# Minibinder designs against a DinB family protein

The target is a DinB family protein from Ignavibacteriota.

Target sequence: MKKRGGFVVAIEHFRTARGLVKKLVDGLSEEQLFAVPQGYANNIAWNAAHVVVTQQLILYKLSGLELHVSEEAVESFRKGTGLEKITPKLFWEAMDFLVEAPEQLSKDYERGVFESFETYETSTGIVLHNIDEAILFNNYHEGIHLGYMMAMRRSI

Starting binder, the first reference: QKRLTDADINRFVAEKFARSKSGEKLSFPEVALIFFELIIRLGITDMEDLDRLFDAMMAYYEGGPNFQ

Every structure and outcome here is a computed prediction, not a laboratory measurement.

## 1. F28→N/L50→M/D51→E/F54→L

F28→N/L50→M/D51→E/F54→L in the binder greatly weakens predicted binding. In the reference, F28 on binder helix 2 lies against target G147 and Y148. On helix 3, L50 meets target L20 and M150, D51 forms a salt bridge with target R153, and F54 covers target M150, A151 and R154. The variant has no reliable placement. Losing both aromatic rings may remove too much nonpolar surface, but the edits cannot be judged separately. The reference stays.

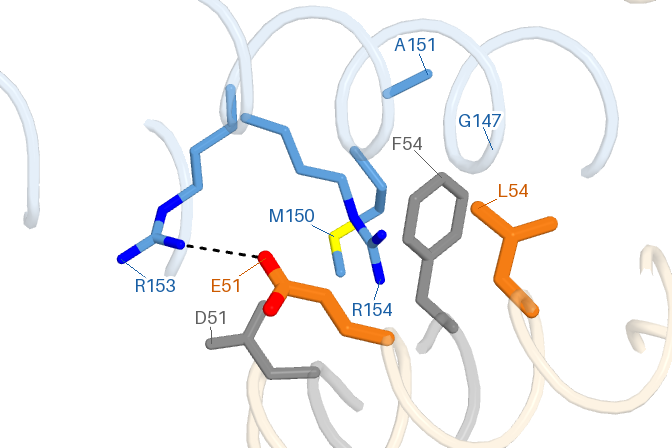
F54→L and D51→E near target M150, R153 and R154, with old side chains gray, new ones orange and target residues blue. These views use one predicted model apiece and draw its polar contacts as dashes; some don't hold up in repeat predictions, and the text doesn't count them.

## 2. D8→E/F36→W/R41→F

D8→E/F36→W/R41→F is a predicted gain for binding. On binder helix 2, W36 keeps the phenylalanine's contacts with target H13 and G143 and also reaches A17, while binder I40 loses target T16. Small alanine and glycine residues plausibly leave room for the larger ring. Binder positions 8 and 41 make no lasting target contact before or after, so W36 is the likeliest contributor, though it is not tested alone. This design becomes the reference.

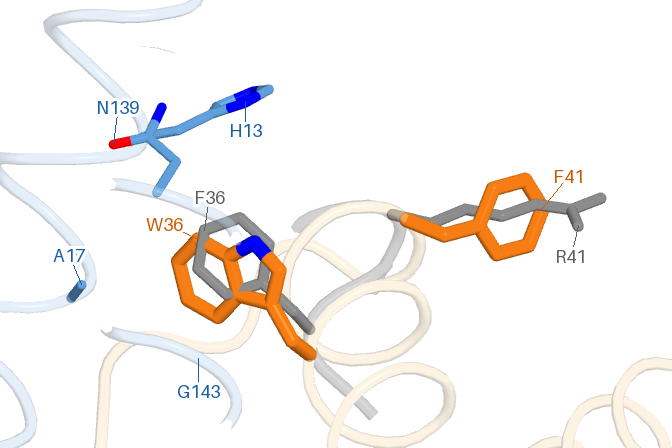
F36→W and R41→F, with target H13, A17, N139 and G143.

## 3. I39→V/L50→E/F54→Y

The binder bearing I39→V/L50→E/F54→Y is predicted to engage the target far less tightly than the reference does. The model cannot place it with confidence. Binder I39 only grazes target L20 and L146 in the reference, and tyrosine preserves the ring at 54. Suspicion therefore falls on E50, which would put a charge against nonpolar target L20 and M150, where shedding water is costly. The edits are dropped.

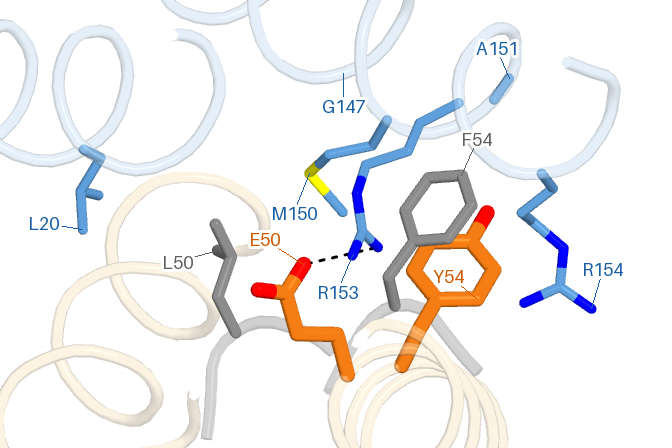
F54→Y and L50→E, with target L20, M150, A151 and R154.

## 4. F28→H/P29→F/L33→N/I44→V

The likely effect of F28→H/P29→F/L33→N/I44→V is that binding gets much weaker. Binder F28 rests on target G147, Y148 and A151, whereas H28 just brushes Y148. F29 lies against target I144, which the proline hardly reaches. N33 still meets target Y140, and loop position 44 remains at the fringe of target T16 and L20. Replacing nonpolar side chains at 28 and 33 with more polar ones may cost more than F29 adds. The reference is unchanged.

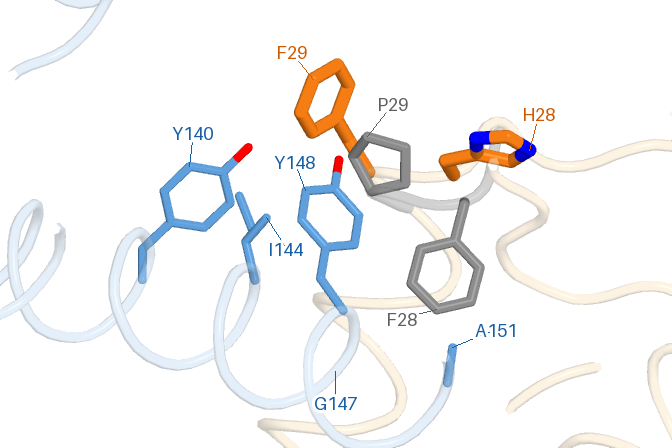
F28→H and P29→F, with target Y140, I144, G147 and Y148.

## 5. F35→L/F54→L

In terms of predicted binding, F35→L/F54→L is a large step backward from the reference. Binder F35 covers target G147 and M150, and F54 covers target M150, A151 and R154. With leucines, no dependable complex emerges. Both edits keep the side chain nonpolar, which suggests that at least one site needs the reach or flat face of a ring. Neither is kept.

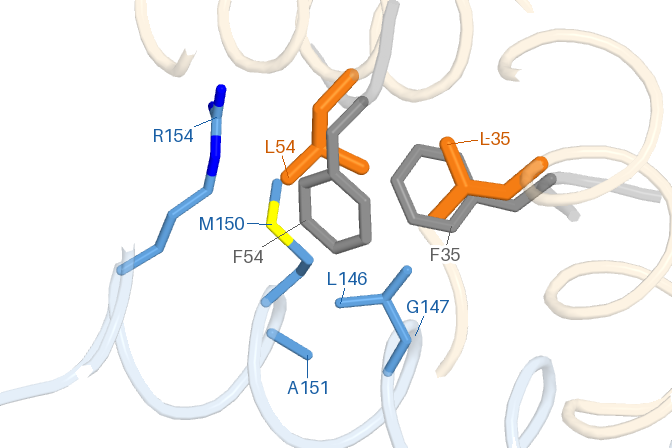
F54→L and F35→L, with target G147, M150, A151 and R154.

## 6. F35→Q/D55→K

Once F35→Q/D55→K is introduced, the predicted interaction with the target weakens sharply. The binder's position becomes uncertain. Glutamine would put a polar amide where F35 covers target G147 and M150. On binder helix 3, lysine would replace the salt bridge from D55 to target R154 with a pairing of like charges. Either could explain the loss, and the reference stays.

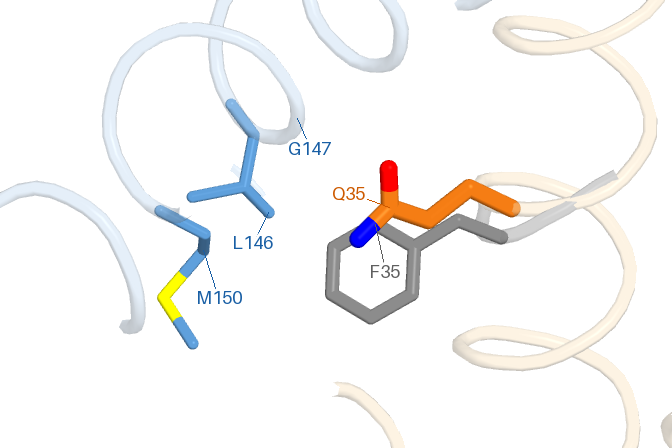
F35→Q overlaid on the reference's pose, with target L146, G147 and M150.

## 7. D46→I/L50→R/D51→N

D46→I/L50→R/D51→N in the binder greatly weakens predicted binding. In the reference, binder loop residue D46 only skims target L20 and K23. Binder D51 matters more directly, with salt bridges to target R153 and R154 and a backbone hydrogen bond involving R154. The variant has no trustworthy pose. Removing acids and adding arginine probably suits this basic edge poorly, and R50 would also bring charge to target L20 and M150. The edits are discarded.

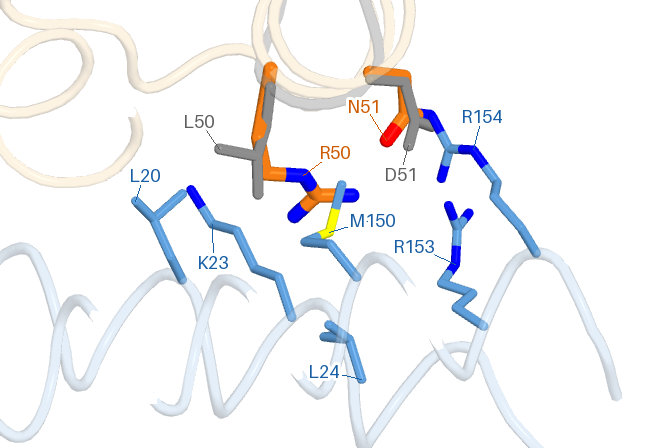
D51→N and L50→R overlaid on the reference's pose, with target L20, M150, R153 and R154.

## 8. F35→S/D46→W/D51→W/F54→W

F35→S/D46→W/D51→W/F54→W is a large predicted loss for binding. The model finds no convincing arrangement. Serine is probably too small to cover target G147 and M150, and W51 cannot form salt bridges with the target's arginines. Tryptophans at binder 46 and 54 might also crowd the interface, but their effects cannot be separated. The reference stands.

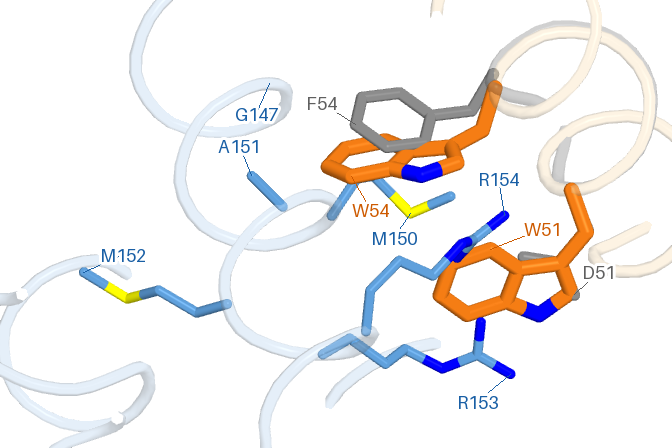
F54→W and D51→W overlaid on the reference's pose, with target M150, A151, R153 and R154.

## 9. F28→Y/P29→H

The binder bearing F28→Y/P29→H is predicted to engage the target about as tightly as the reference does. Binder Y28 retains target Y148 but gives up G147 and A151. Where the proline only grazes target I144 and Y148, H29 lies against I144 and Y140 and hydrogen-bonds to the latter. The gains and losses may cancel. The edits are not carried forward.

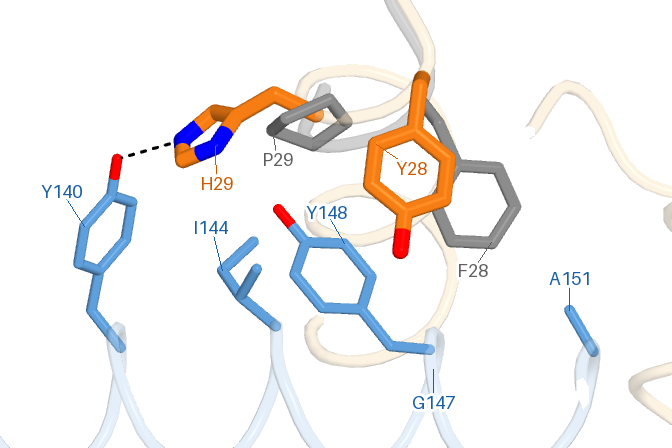
F28→Y and P29→H, with target Y140, I144, Y148 and A151.

## 10. R19→E/A32→L

The likely effect of R19→E/A32→L is that binding gets much stronger. On binder helix 2, A32 reaches only target I144, while L32 extends to G147 and Y148 as well. Binder W36 picks up target N139 and binder M47 picks up target M150, although binder F28 loses G147. Leucine appears to fill space left open beside the target's glycine. Position 19, on binder helix 1, has no lasting target contact, but an indirect contribution remains possible. This design becomes the reference.

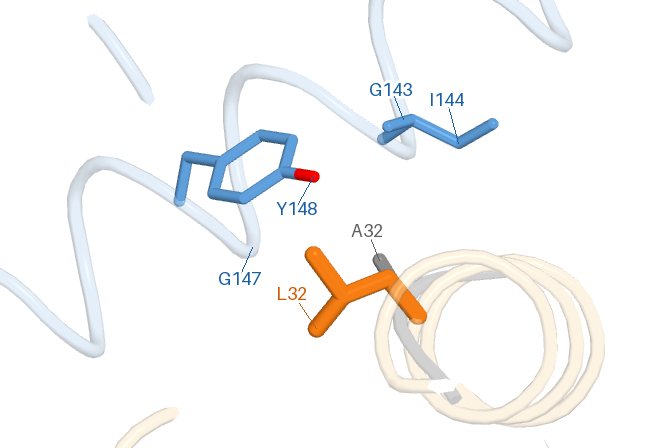
A32→L, with target G143, I144, G147 and Y148.

## 11. F35→S/I40→L/I44→L/T45→W

In terms of predicted binding, F35→S/I40→L/I44→L/T45→W is a major step backward from the reference. No reliable pose remains. Binder F35 now covers target L146, G147 and M150, so serine would probably leave a gap. The leucines are conservative changes near target H13 (binder 40) and target T16 and L20 (binder 44). Binder T45 hydrogen-bonds to target K23 through the backbone, which tryptophan could disturb by reshaping the loop. The reference stays.

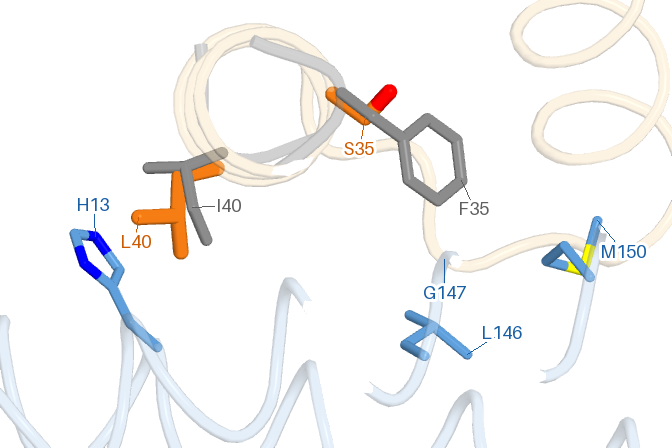
F35→S and I40→L overlaid on the reference's pose, with target H13, L146, G147 and M150.

## 12. F54→Y/P65→G

Once F54→Y/P65→G is introduced, the predicted interaction persists essentially unaltered. Binder Y54 covers target M150, A151 and R154 just as phenylalanine does, and loop position 65 has no steady target contact. Binder L33 gains target I144 and binder W36 gains target Y140, without evident benefit. Tyrosine thus seems tolerated at 54, which points to the other edits as the problem in design 3. The reference is retained.

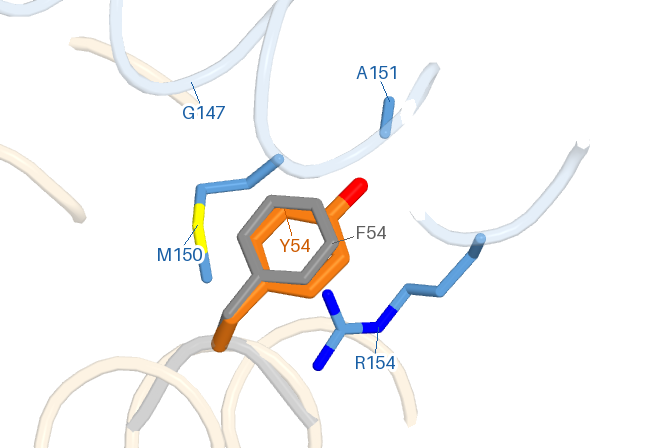
F54→Y, with target G147, M150, A151 and R154.

## 13. L32→Y/L33→F/D46→L/D51→Y

The binder bearing L32→Y/L33→F/D46→L/D51→Y is predicted to engage the target far less tightly than the reference does. Its placement is unresolved. Rings may be too bulky where binder L32 fits against target I144, G147 and Y148 and binder L33 meets target Y140. The design also removes the acid near target K23 and the salt bridges to target R153 and R154. None of the edits is kept.

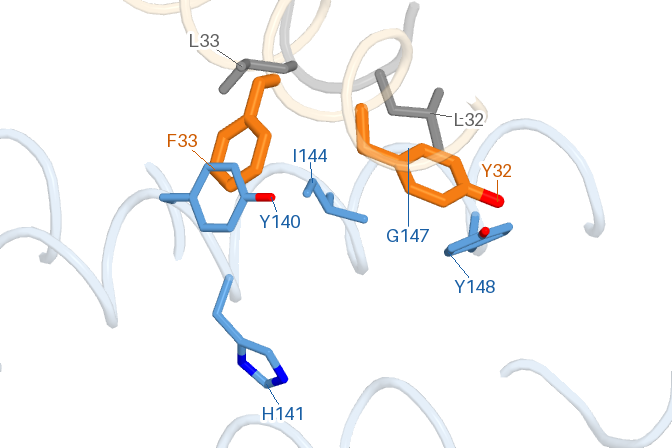
L32→Y and L33→F overlaid on the reference's pose, with target Y140, I144, G147 and Y148.

## 14. L32→M/F35→W

The likely effect of L32→M/F35→W is that binding gets far weaker. Binder M32 keeps target I144 but loses G147 and Y148, and binder F28 loses target A151. W35 still covers target L146, G147 and M150 and adds a hydrogen bond to the backbone of target G143. That bond evidently does not rescue the design. Methionine may fit less well than branched leucine, or the larger ring may displace its neighbours. The reference stays.

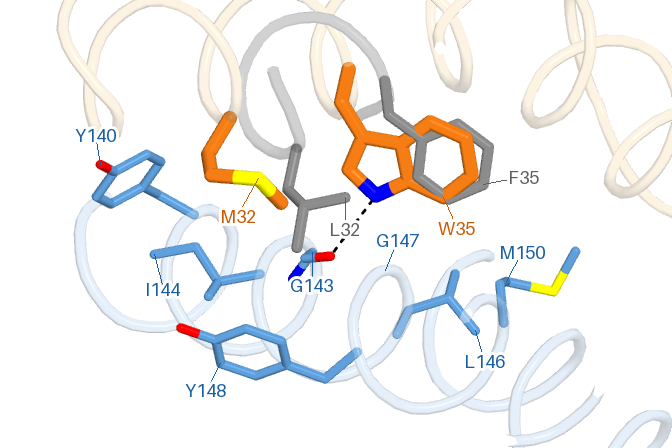
F35→W and L32→M, with target G143, I144, G147, Y148 and M150.

## 15. P29→E/I40→L/F54→Y/E62→Y

In terms of predicted binding, P29→E/I40→L/F54→Y/E62→Y is an improvement over the reference. Binder E29 lies against target I144 and Y148, which the proline only brushes, and hydrogen-bonds to Y148. L40 keeps target H13, Y54 keeps the phenylalanine's partners, and position 62 on helix 3 has no lasting target contact. Binder L32 loses target I144 and binder W36 loses target N139. Glutamate suits a tyrosine hydroxyl and is a plausible source of the gain, though it is not isolated. This design becomes the reference.

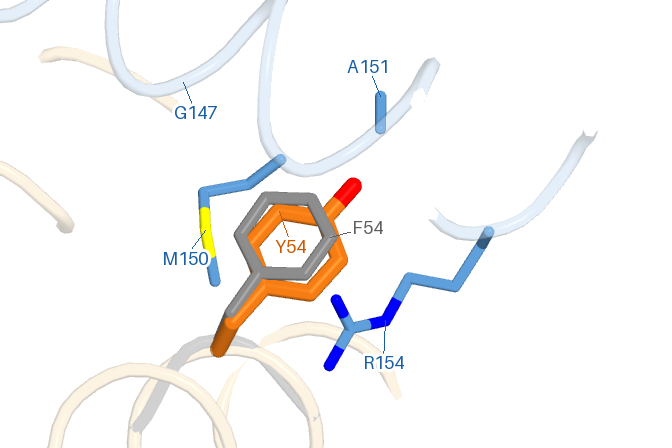
F54→Y, with target G147, M150, A151 and R154.

## 16. L50→Y/D55→Q

Once L50→Y/D55→Q is introduced, the predicted interaction weakens greatly. The model no longer settles on a complex. Tyrosine may overfill the space binder L50 occupies beside target L20 and M150, and neutral Q55 cannot keep the salt bridge to target R154. Both edits are dropped.

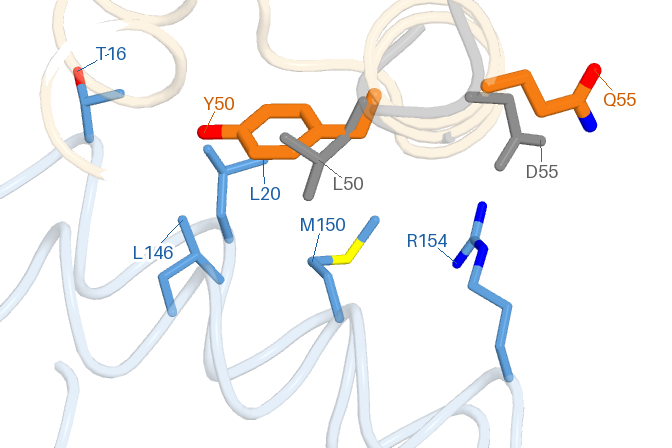
L50→Y and D55→Q overlaid on the reference's pose, with target L20, M150 and R154.

## What the target wants

Design 15 is the best overall, with a confidently modelled interface and much stronger predicted binding than the start. It carries D8→E/R19→E/P29→E/A32→L/F36→W/I40→L/R41→F/F54→Y/E62→Y.

Final sequence: QKRLTDAEINRFVAEKFAESKSGEKLSFEEVLLIFWELILFLGITDMEDLDRLYDAMMAYYYGGPNFQ

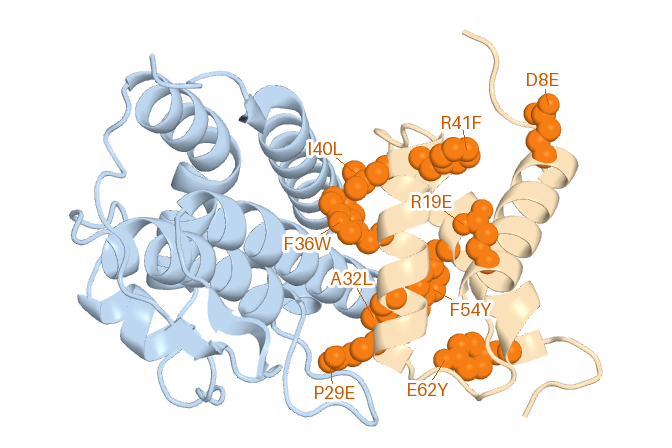
The final complex, with the target pale blue, the binder pale orange and side chains that differ from the start as orange spheres.

The predictions favor closely fitted nonpolar side chains along binder helix 2. These are an aromatic at 28 against target Y148, leucine at 32 and phenylalanine at 35 over target G147, leucine at 33 beside target Y140, and tryptophan at 36 by target H13, A17 and G143. Binder position 29 accommodates a hydrogen-bonding partner for the target's tyrosines.

On binder helix 3, they favor M47, L50 and phenylalanine or tyrosine at 54 around target M150. Aspartates at 51 and 55 pair with the target's R153–R154 patch, and the loop backbone at binder T45 holds target K23.

The predictions disfavor designs that replace F35, put charge or bulk at 50, swap out L32, or remove the acids at 51 and 55. Because the edits come in groups, these preferences are inferences about individual positions.